# Designing a minibinder for a Haloarchaeobius pyridoxamine 5'-phosphate oxidase family protein

Target sequence, possibly one domain of the protein: MEHVEYVYTFGMEPDEVERRLTEQGHGTLALADEGDAYAIPISYHYDAEDERILVRLAEHEGSDKMHYAETTTTATLVLYGSPESDESWSIVVRGGLTPADDLTDAEINELYQPIRVFGEDVAELEPTFWALHPDEITGRRTGDVGEE

Starting binder, 84 residues: GFSVDDAQDFLLNFMLGSGNPRALLALTFFFAAFLTYEANGDPVSASTVKVDFDDEDFPYFDDGYDDDPSEEEVRAELERLLRR

Structure prediction before any mutation:
Amino acid sequence: MEHVEYVYTFGMEPDEVERRLTEQGHGTLALADEGDAYAIPISYHYDAEDERILVRLAEHEGSDKMHYAETTTTATLVLYGSPESDESWSIVVRGGLTPADDLTDAEINELYQPIRVFGEDVAELEPTFWALHPDEITGRRTGDVGEE
Amino acid sequence: GFSVDDAQDFLLNFMLGSGNPRALLALTFFFAAFLTYEANGDPVSASTVKVDFDDEDFPYFDDGYDDDPSEEEVRAELERLLRR
Repeated sequence: MEHVEYVYTFGMEPDEVERRLTEQGHGTLALADEGDAYAIPISYHYDAEDERILVRLAEHEGSDKMHYAETTTTATLVLYGSPESDESWSIVVRGGLTPADDLTDAEINELYQPIRVFGEDVAELEPTFWALHPDEITGRRTGDVGEE
Repeated sequence: GFSVDDAQDFLLNFMLGSGNPRALLALTFFFAAFLTYEANGDPVSASTVKVDFDDEDFPYFDDGYDDDPSEEEVRAELERLLRR
């Protein structure tokens, strides 16, 4: 006995937005320089208390990401997921991106976790840290009979 | 106009229908780039999107496919979506 109502989309409740931002930890970051856009998959840490999203960008030869991080007026972070075969969601964050030099040791450690799995020496990468300051957060999701 | 809600609803429906992770990634790059252009007041064009798969920044990206999408594949998906 299942009643399922599909196809409808809804604005995501603020508590779900915060939960998904906290749990996801990765997404697509887009940056701009005038008529050019640059998009990369990234890992992030959401600091709900300070209302910012911390990102590590590693500098390496051949990568333009630092240029776009410095030139973009607004950066966009896109998240998405499909927890069930009939459910999907997305969160879009837009805001300013600025260098960050006030990360705690815990925040730094969280942003380095993916690299340590590969055995890299973190001290040899020369990363920079950035903070995305949300101006607008928009969450959407599909619903079912559990939606009012 | 083109809104954040429109882009998100497209992604929501795409995930329910196809679920192809490579196409989903391409669409996400496009929507992120498009929304970034709109927020900066720049014109929208699929030809101006660059993509960078940097394993150092996202080493856990594994969608079950052997290859990451090429820039050409991403651009082709974007052109199809834009209906230019």

The site consists mostly of β-strands. The binder's first helix lies across target S88, S90 and R140, and its second covers target T76, V78 and Y80. A short binder strand pairs with the backbone of target A37 and A39, and an acidic loop continues toward target K65.

All structures and binding outcomes here are computational estimates, and none has been measured. Each step is compared with the parent sequence, the best design up to that point. Residues belong to the binder unless marked as the target's.

## Step 1: L16R

L16R, in the first helix, is predicted to be neutral. Leucine rests against target D86, E87 and S88. Arginine might be expected to pair with those acids, but it contacts target V7 instead, and the parent sequence stays.

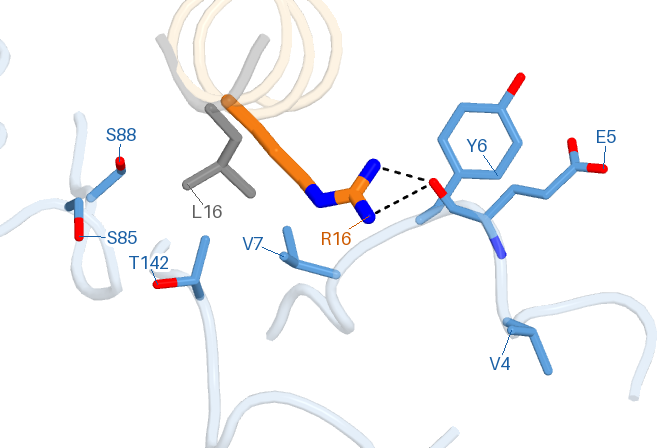
L16R near target E5, V7 and S88, with the old side chain gray, the new one orange and target residues blue. Dashes in these pictures mark polar contacts in a single prediction; the discussion ignores those that don't recur across predictions.

## Step 2: D68E

The loop mutation D68E is predicted to be neutral and is not kept. Neither acid makes lasting contact with the target, so the extra length probably has little to act on.

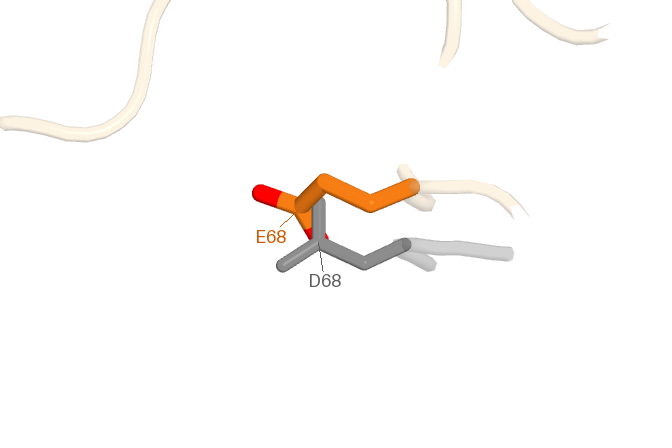
D68E, with no target residue close enough to draw.

## Step 3: L24W and L35Y

Together, L24W and L35Y are predicted to be deleterious. In the second helix, L24 touches target Y80, while L35 sits against target T76 and V92. Large aromatic rings may crowd this face, but the variant has no reliable modelled placement to confirm that.

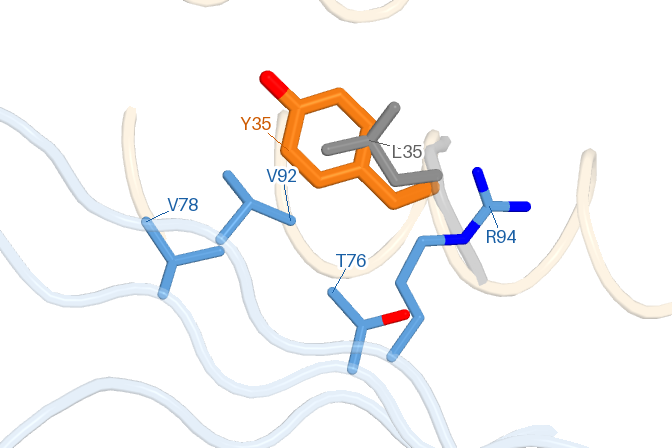
L35Y among target T76, V78, V92 and R94.

## Step 4: L12Y and Y37R

The prediction for L12Y with Y37R is deleterious. L12 nestles among target T9, S88 to S90 and R140 to T142, and Y37 hydrogen-bonds to the backbone of target G35 and A37. Tyrosine may be too large for the space around L12, though the new arrangement is uncertain and either mutation could be responsible.

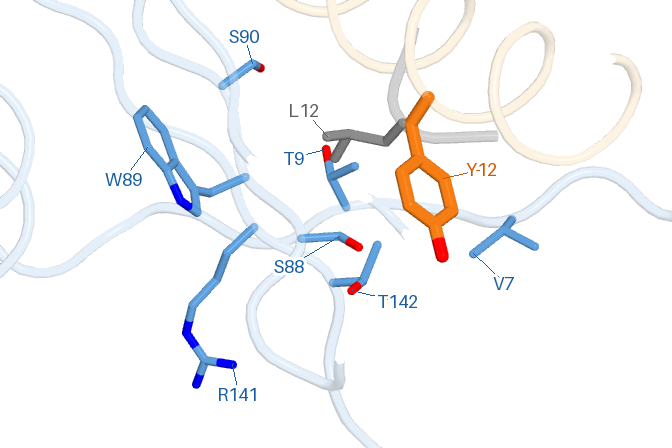
L12Y beside target T9, S88, W89 and R141.

## Step 5: M15L and L35K

Combining M15L and L35K is predicted to be deleterious. M15 lies against target Y80, G81 and S88, where branched leucine may fit less well than flexible methionine. Lysine brings a charge to the contact with target T76 and V92. Without a dependable model of the complex, both explanations remain tentative.

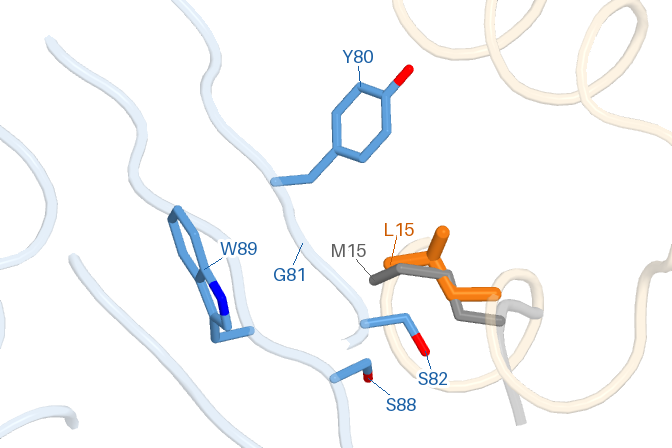
M15L near target Y80, G81 and S88.

## Step 6: Q8L and L16K

Q8L and L16K, both in the first helix, are predicted to be neutral together. Leucine gives up glutamine's side-chain hydrogen bonding but covers the same patch around target S90 and T138, adding target I91 and G139. Packing may compensate for the lost bonds. K16 leaves target D86 to S88 for target E5 and V7. Neither mutation is kept.

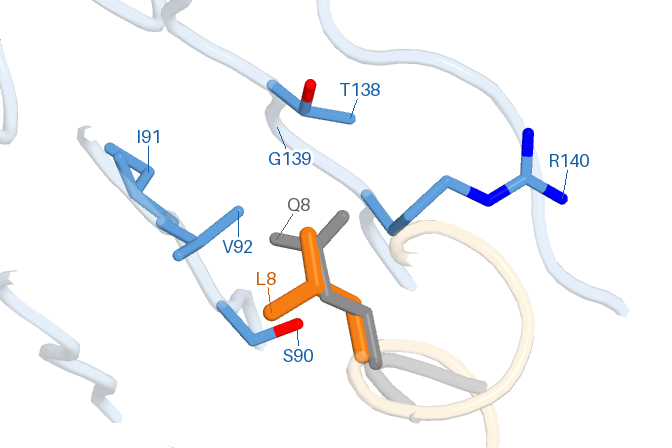
Q8L against target S90, V92, T138 and R140.

## Step 7: L16R and L24F

Pairing L16R with L24F is predicted to be deleterious. The original leucines meet target D86 to S88 and target Y80, respectively, and the new contacts cannot be assigned reliably. Because L16R alone is neutral, suspicion falls on the ring at position 24, or on the combination.

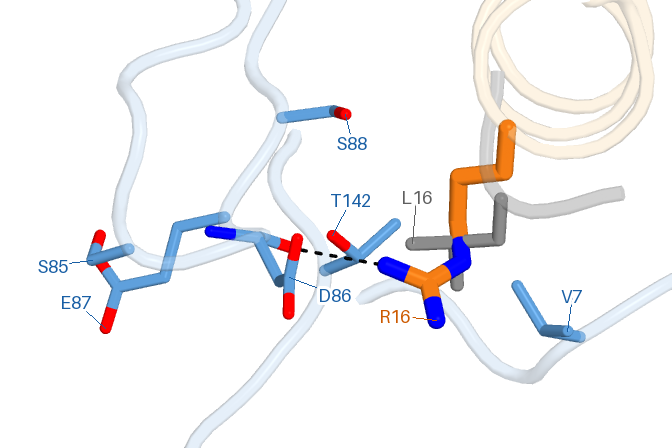
L16R near target V7, D86, E87 and S88.

## Step 8: D5S and L35V

D5S with L35V is predicted to be neutral, leaving the parent sequence in place. Serine settles against target R140, which aspartate only grazes. The shorter valine keeps target T76 but loses target V92 and a backbone hydrogen bond to target R94. F31 picks up target V78 and V92, perhaps making up the difference.

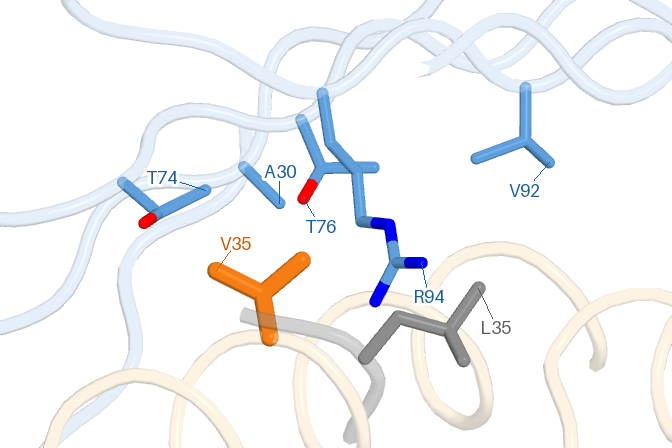
L35V near target T76, V92 and R94.

## Step 9: F29Y and N40Q

A neutral result is predicted for F29Y and N40Q, in the second helix. Tyrosine retains the contacts with target T28, A39 and P41 and adds target I40. Glutamine still bonds to the backbone of target T74 but loses the hydrogen bonds to target T73. The pair is not carried forward.

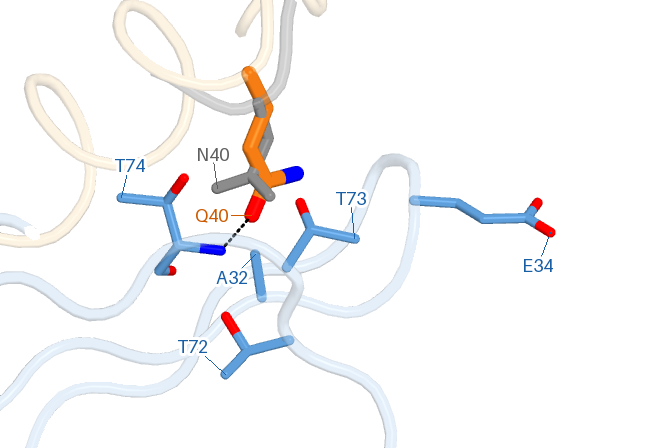
N40Q beside target T72, T73 and T74.

## Step 10: L11A and E56M

L11A plus E56M is predicted to be deleterious. L11, in the first helix, only brushes target V78 and S90, and loop residue E56 bonds to target R56 through its own backbone. These contacts do not explain the loss, and the variant cannot be placed with confidence.

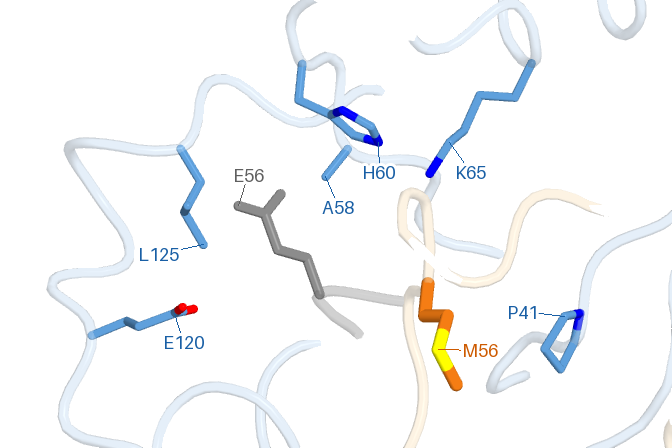
E56M laid onto the earlier design's pose, near target A58, H60, K65 and L125.

## Step 11: D52Y and D57Y

D52Y and D57Y are jointly predicted to be neutral and are not kept. In the strand, Y52 retains target Y38 but loses the backbone pairing with target A39. In the loop, Y57 trades hydrogen bonds to target S43 and A58 for contact with target I40, P41 and V117, and the salt bridge to target K65 becomes a hydrogen bond. Nonpolar gains may offset polar losses.

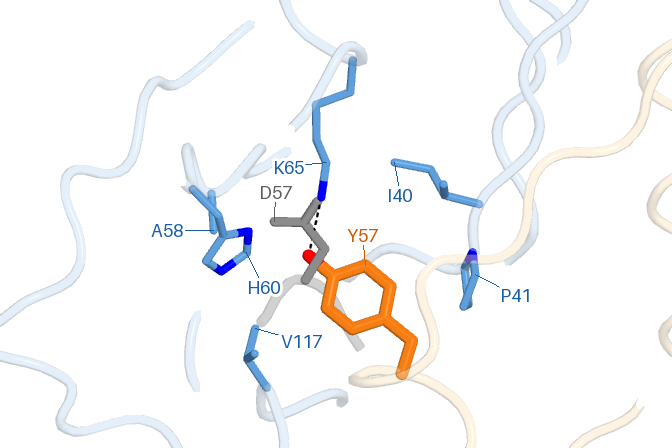
D57Y near target I40, P41, K65 and V117, with the old binder laid onto the new pose.

## Step 12: L16H

For L16H the prediction is neutral, so leucine stays. Like arginine and lysine, histidine leaves target D86 to S88 and touches target V7. This position appears tolerant of polar side chains.

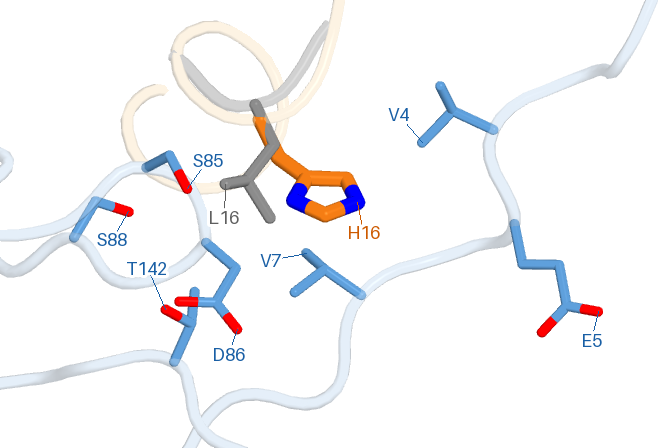
L16H near target V7, D86 and S88.

## Step 13: P59V

P59V is predicted to be neutral and is not adopted. The loop proline rests on target P114, whereas valine merely skims target I115. D54 loses its hydrogen bond to target H60 and D55 gains a salt bridge to target K65, suggesting an adaptable loop.

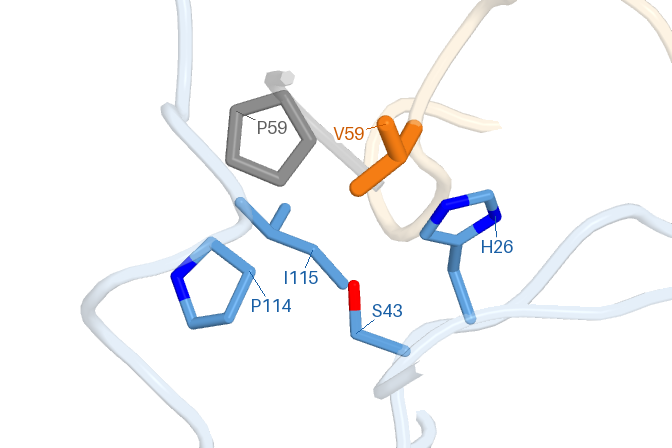
P59V near target P114 and I115, with the old binder laid onto the new pose.

## Step 14: E38A and D57E

E38A together with D57E is predicted to be deleterious. Alanine removes the second helix's salt bridge to target R94. Glutamate preserves the charge at position 57, but its length may disturb the bonds to target S43, A58 and K65. No trustworthy structure emerges, and the two effects cannot be separated.

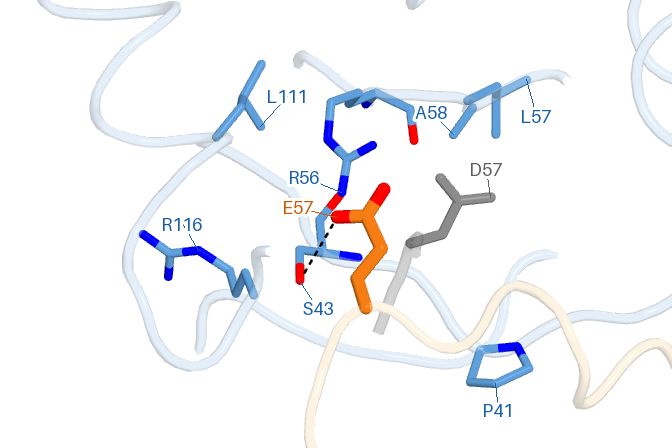
D57E among target S43, R56 and A58.

## Step 15: D5E

D5E is predicted to be beneficial and enters the parent sequence. From the first helix, aspartate scarcely reaches target T138 and R140, while glutamate lies against both. The extra methylene probably supplies the reach. Its charge may also suit the arginine, although no salt bridge is modelled.

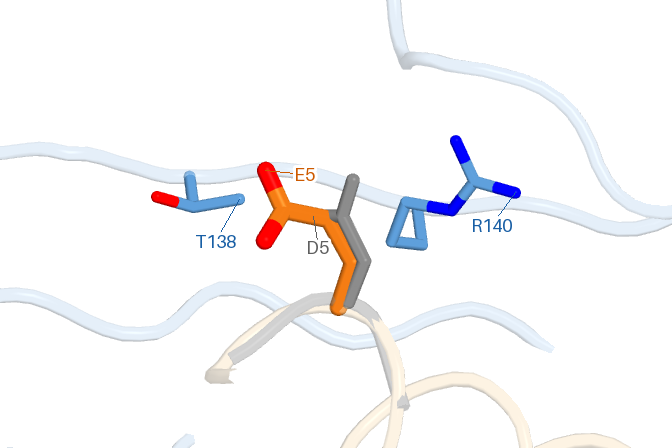
D5E beside target T138 and R140.

## Step 16: M15H

Added to the parent sequence carrying E5, M15H is predicted to be deleterious. Histidine keeps target Y80 and G81, adds target S82 and hydrogen-bonds to target S88. However, L12 loses its backbone bond to that serine, and binder E5 loses contact with target R140. The rigid, polar ring may unsettle the first helix, at a cost its new bond does not repay.

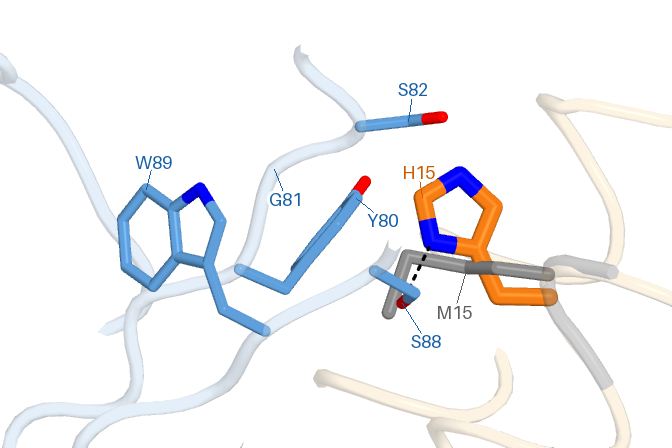
M15H among target Y80, G81, S82 and S88.

## Step 17: F29M and Y37Q

F29M with Y37Q is predicted to be strongly beneficial, and both join the parent sequence. Methionine covers target T28, A39 and P41, as phenylalanine does. Y37 in the E5 design only rests against target G35, whereas glutamine hydrogen-bonds to that residue's backbone and touches target A37. D42 also gains a bond to the backbone of target G35.

Slimmer, flexible side chains may let the second helix seat better. Neither mutation is tested alone, so the credit belongs to the pair.

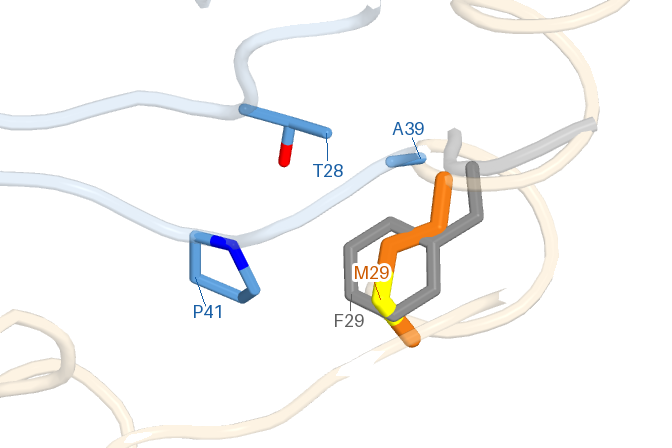
F29M against target T28, A39 and P41.

## Step 18: N13A and E56V

N13A and E56V are predicted to be neutral together and are not kept. Position 13, in the first helix, hardly meets target V7 either way. Valine gives up glutamate's contacts with target R56, A58, H60 and L125, while D55 replaces D54 in pairing with target K65. The contacts of E56 seem dispensable here.

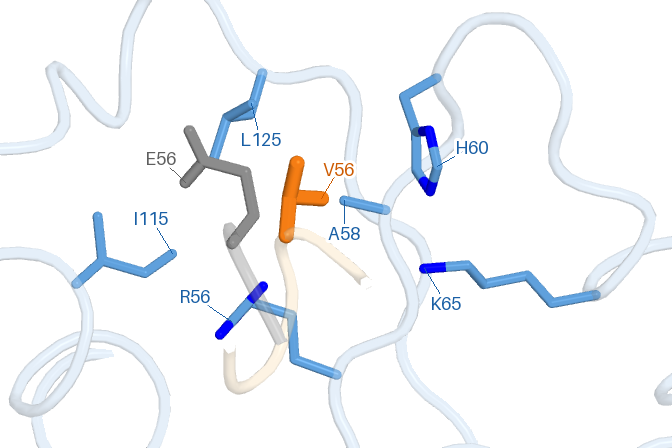
E56V near target R56, A58, H60 and L125.

## The resulting design

The best design carries D5E, F29M and Y37Q, and is predicted to bind far better than the start, with a confidently modelled interface.

Final sequence: GFSVEDAQDFLLNFMLGSGNPRALLALTMFFAAFLTQEANGDPVSASTVKVDFDDEDFPYFDDGYDDDPSEEEVRAELERLLRR

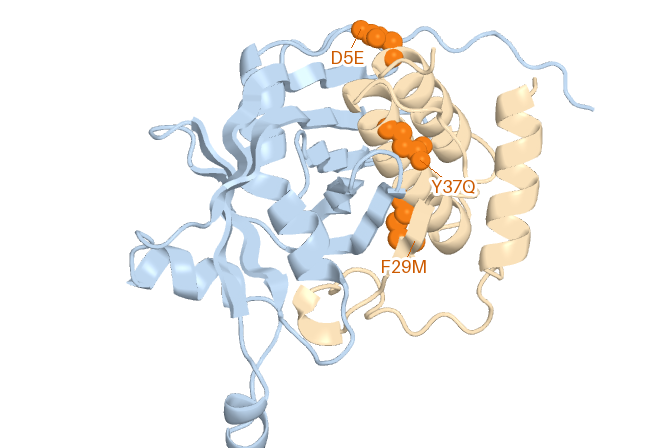
The final complex, with the target pale blue, the binder pale orange and the side chains changed by D5E, F29M and Y37Q as orange spheres.

## What this target wants from a binder

On the first helix, the predictions favor glutamate at position 5, long enough to reach target R140, which also forms a salt bridge with D9. Q8, L12 and M15 cover the strands around target Y80, S88 and S90. Flexible, nonpolar methionine is preferred to histidine at position 15.

On the second helix, they favor methionine at 29, over target T28, A39 and P41, together with glutamine at 37, bonding to the backbone of target G35. The best model also keeps leucines at 24 and 35 and an acid at 38, facing target R94. Beyond the helix, T48, K50 and D52 pair with the backbone of target A37 and A39, and loop acids meet target K65.

The predictions argue against aromatic rings at 24 and 35, lysine at 35, tyrosine at 12 with arginine at 37, and the pairs L11A with E56M and E38A with D57E. These warnings all come from double mutations, so individual blame is uncertain. Positions 16, 59 and 68 tolerate the single mutations tried, with no predicted gain.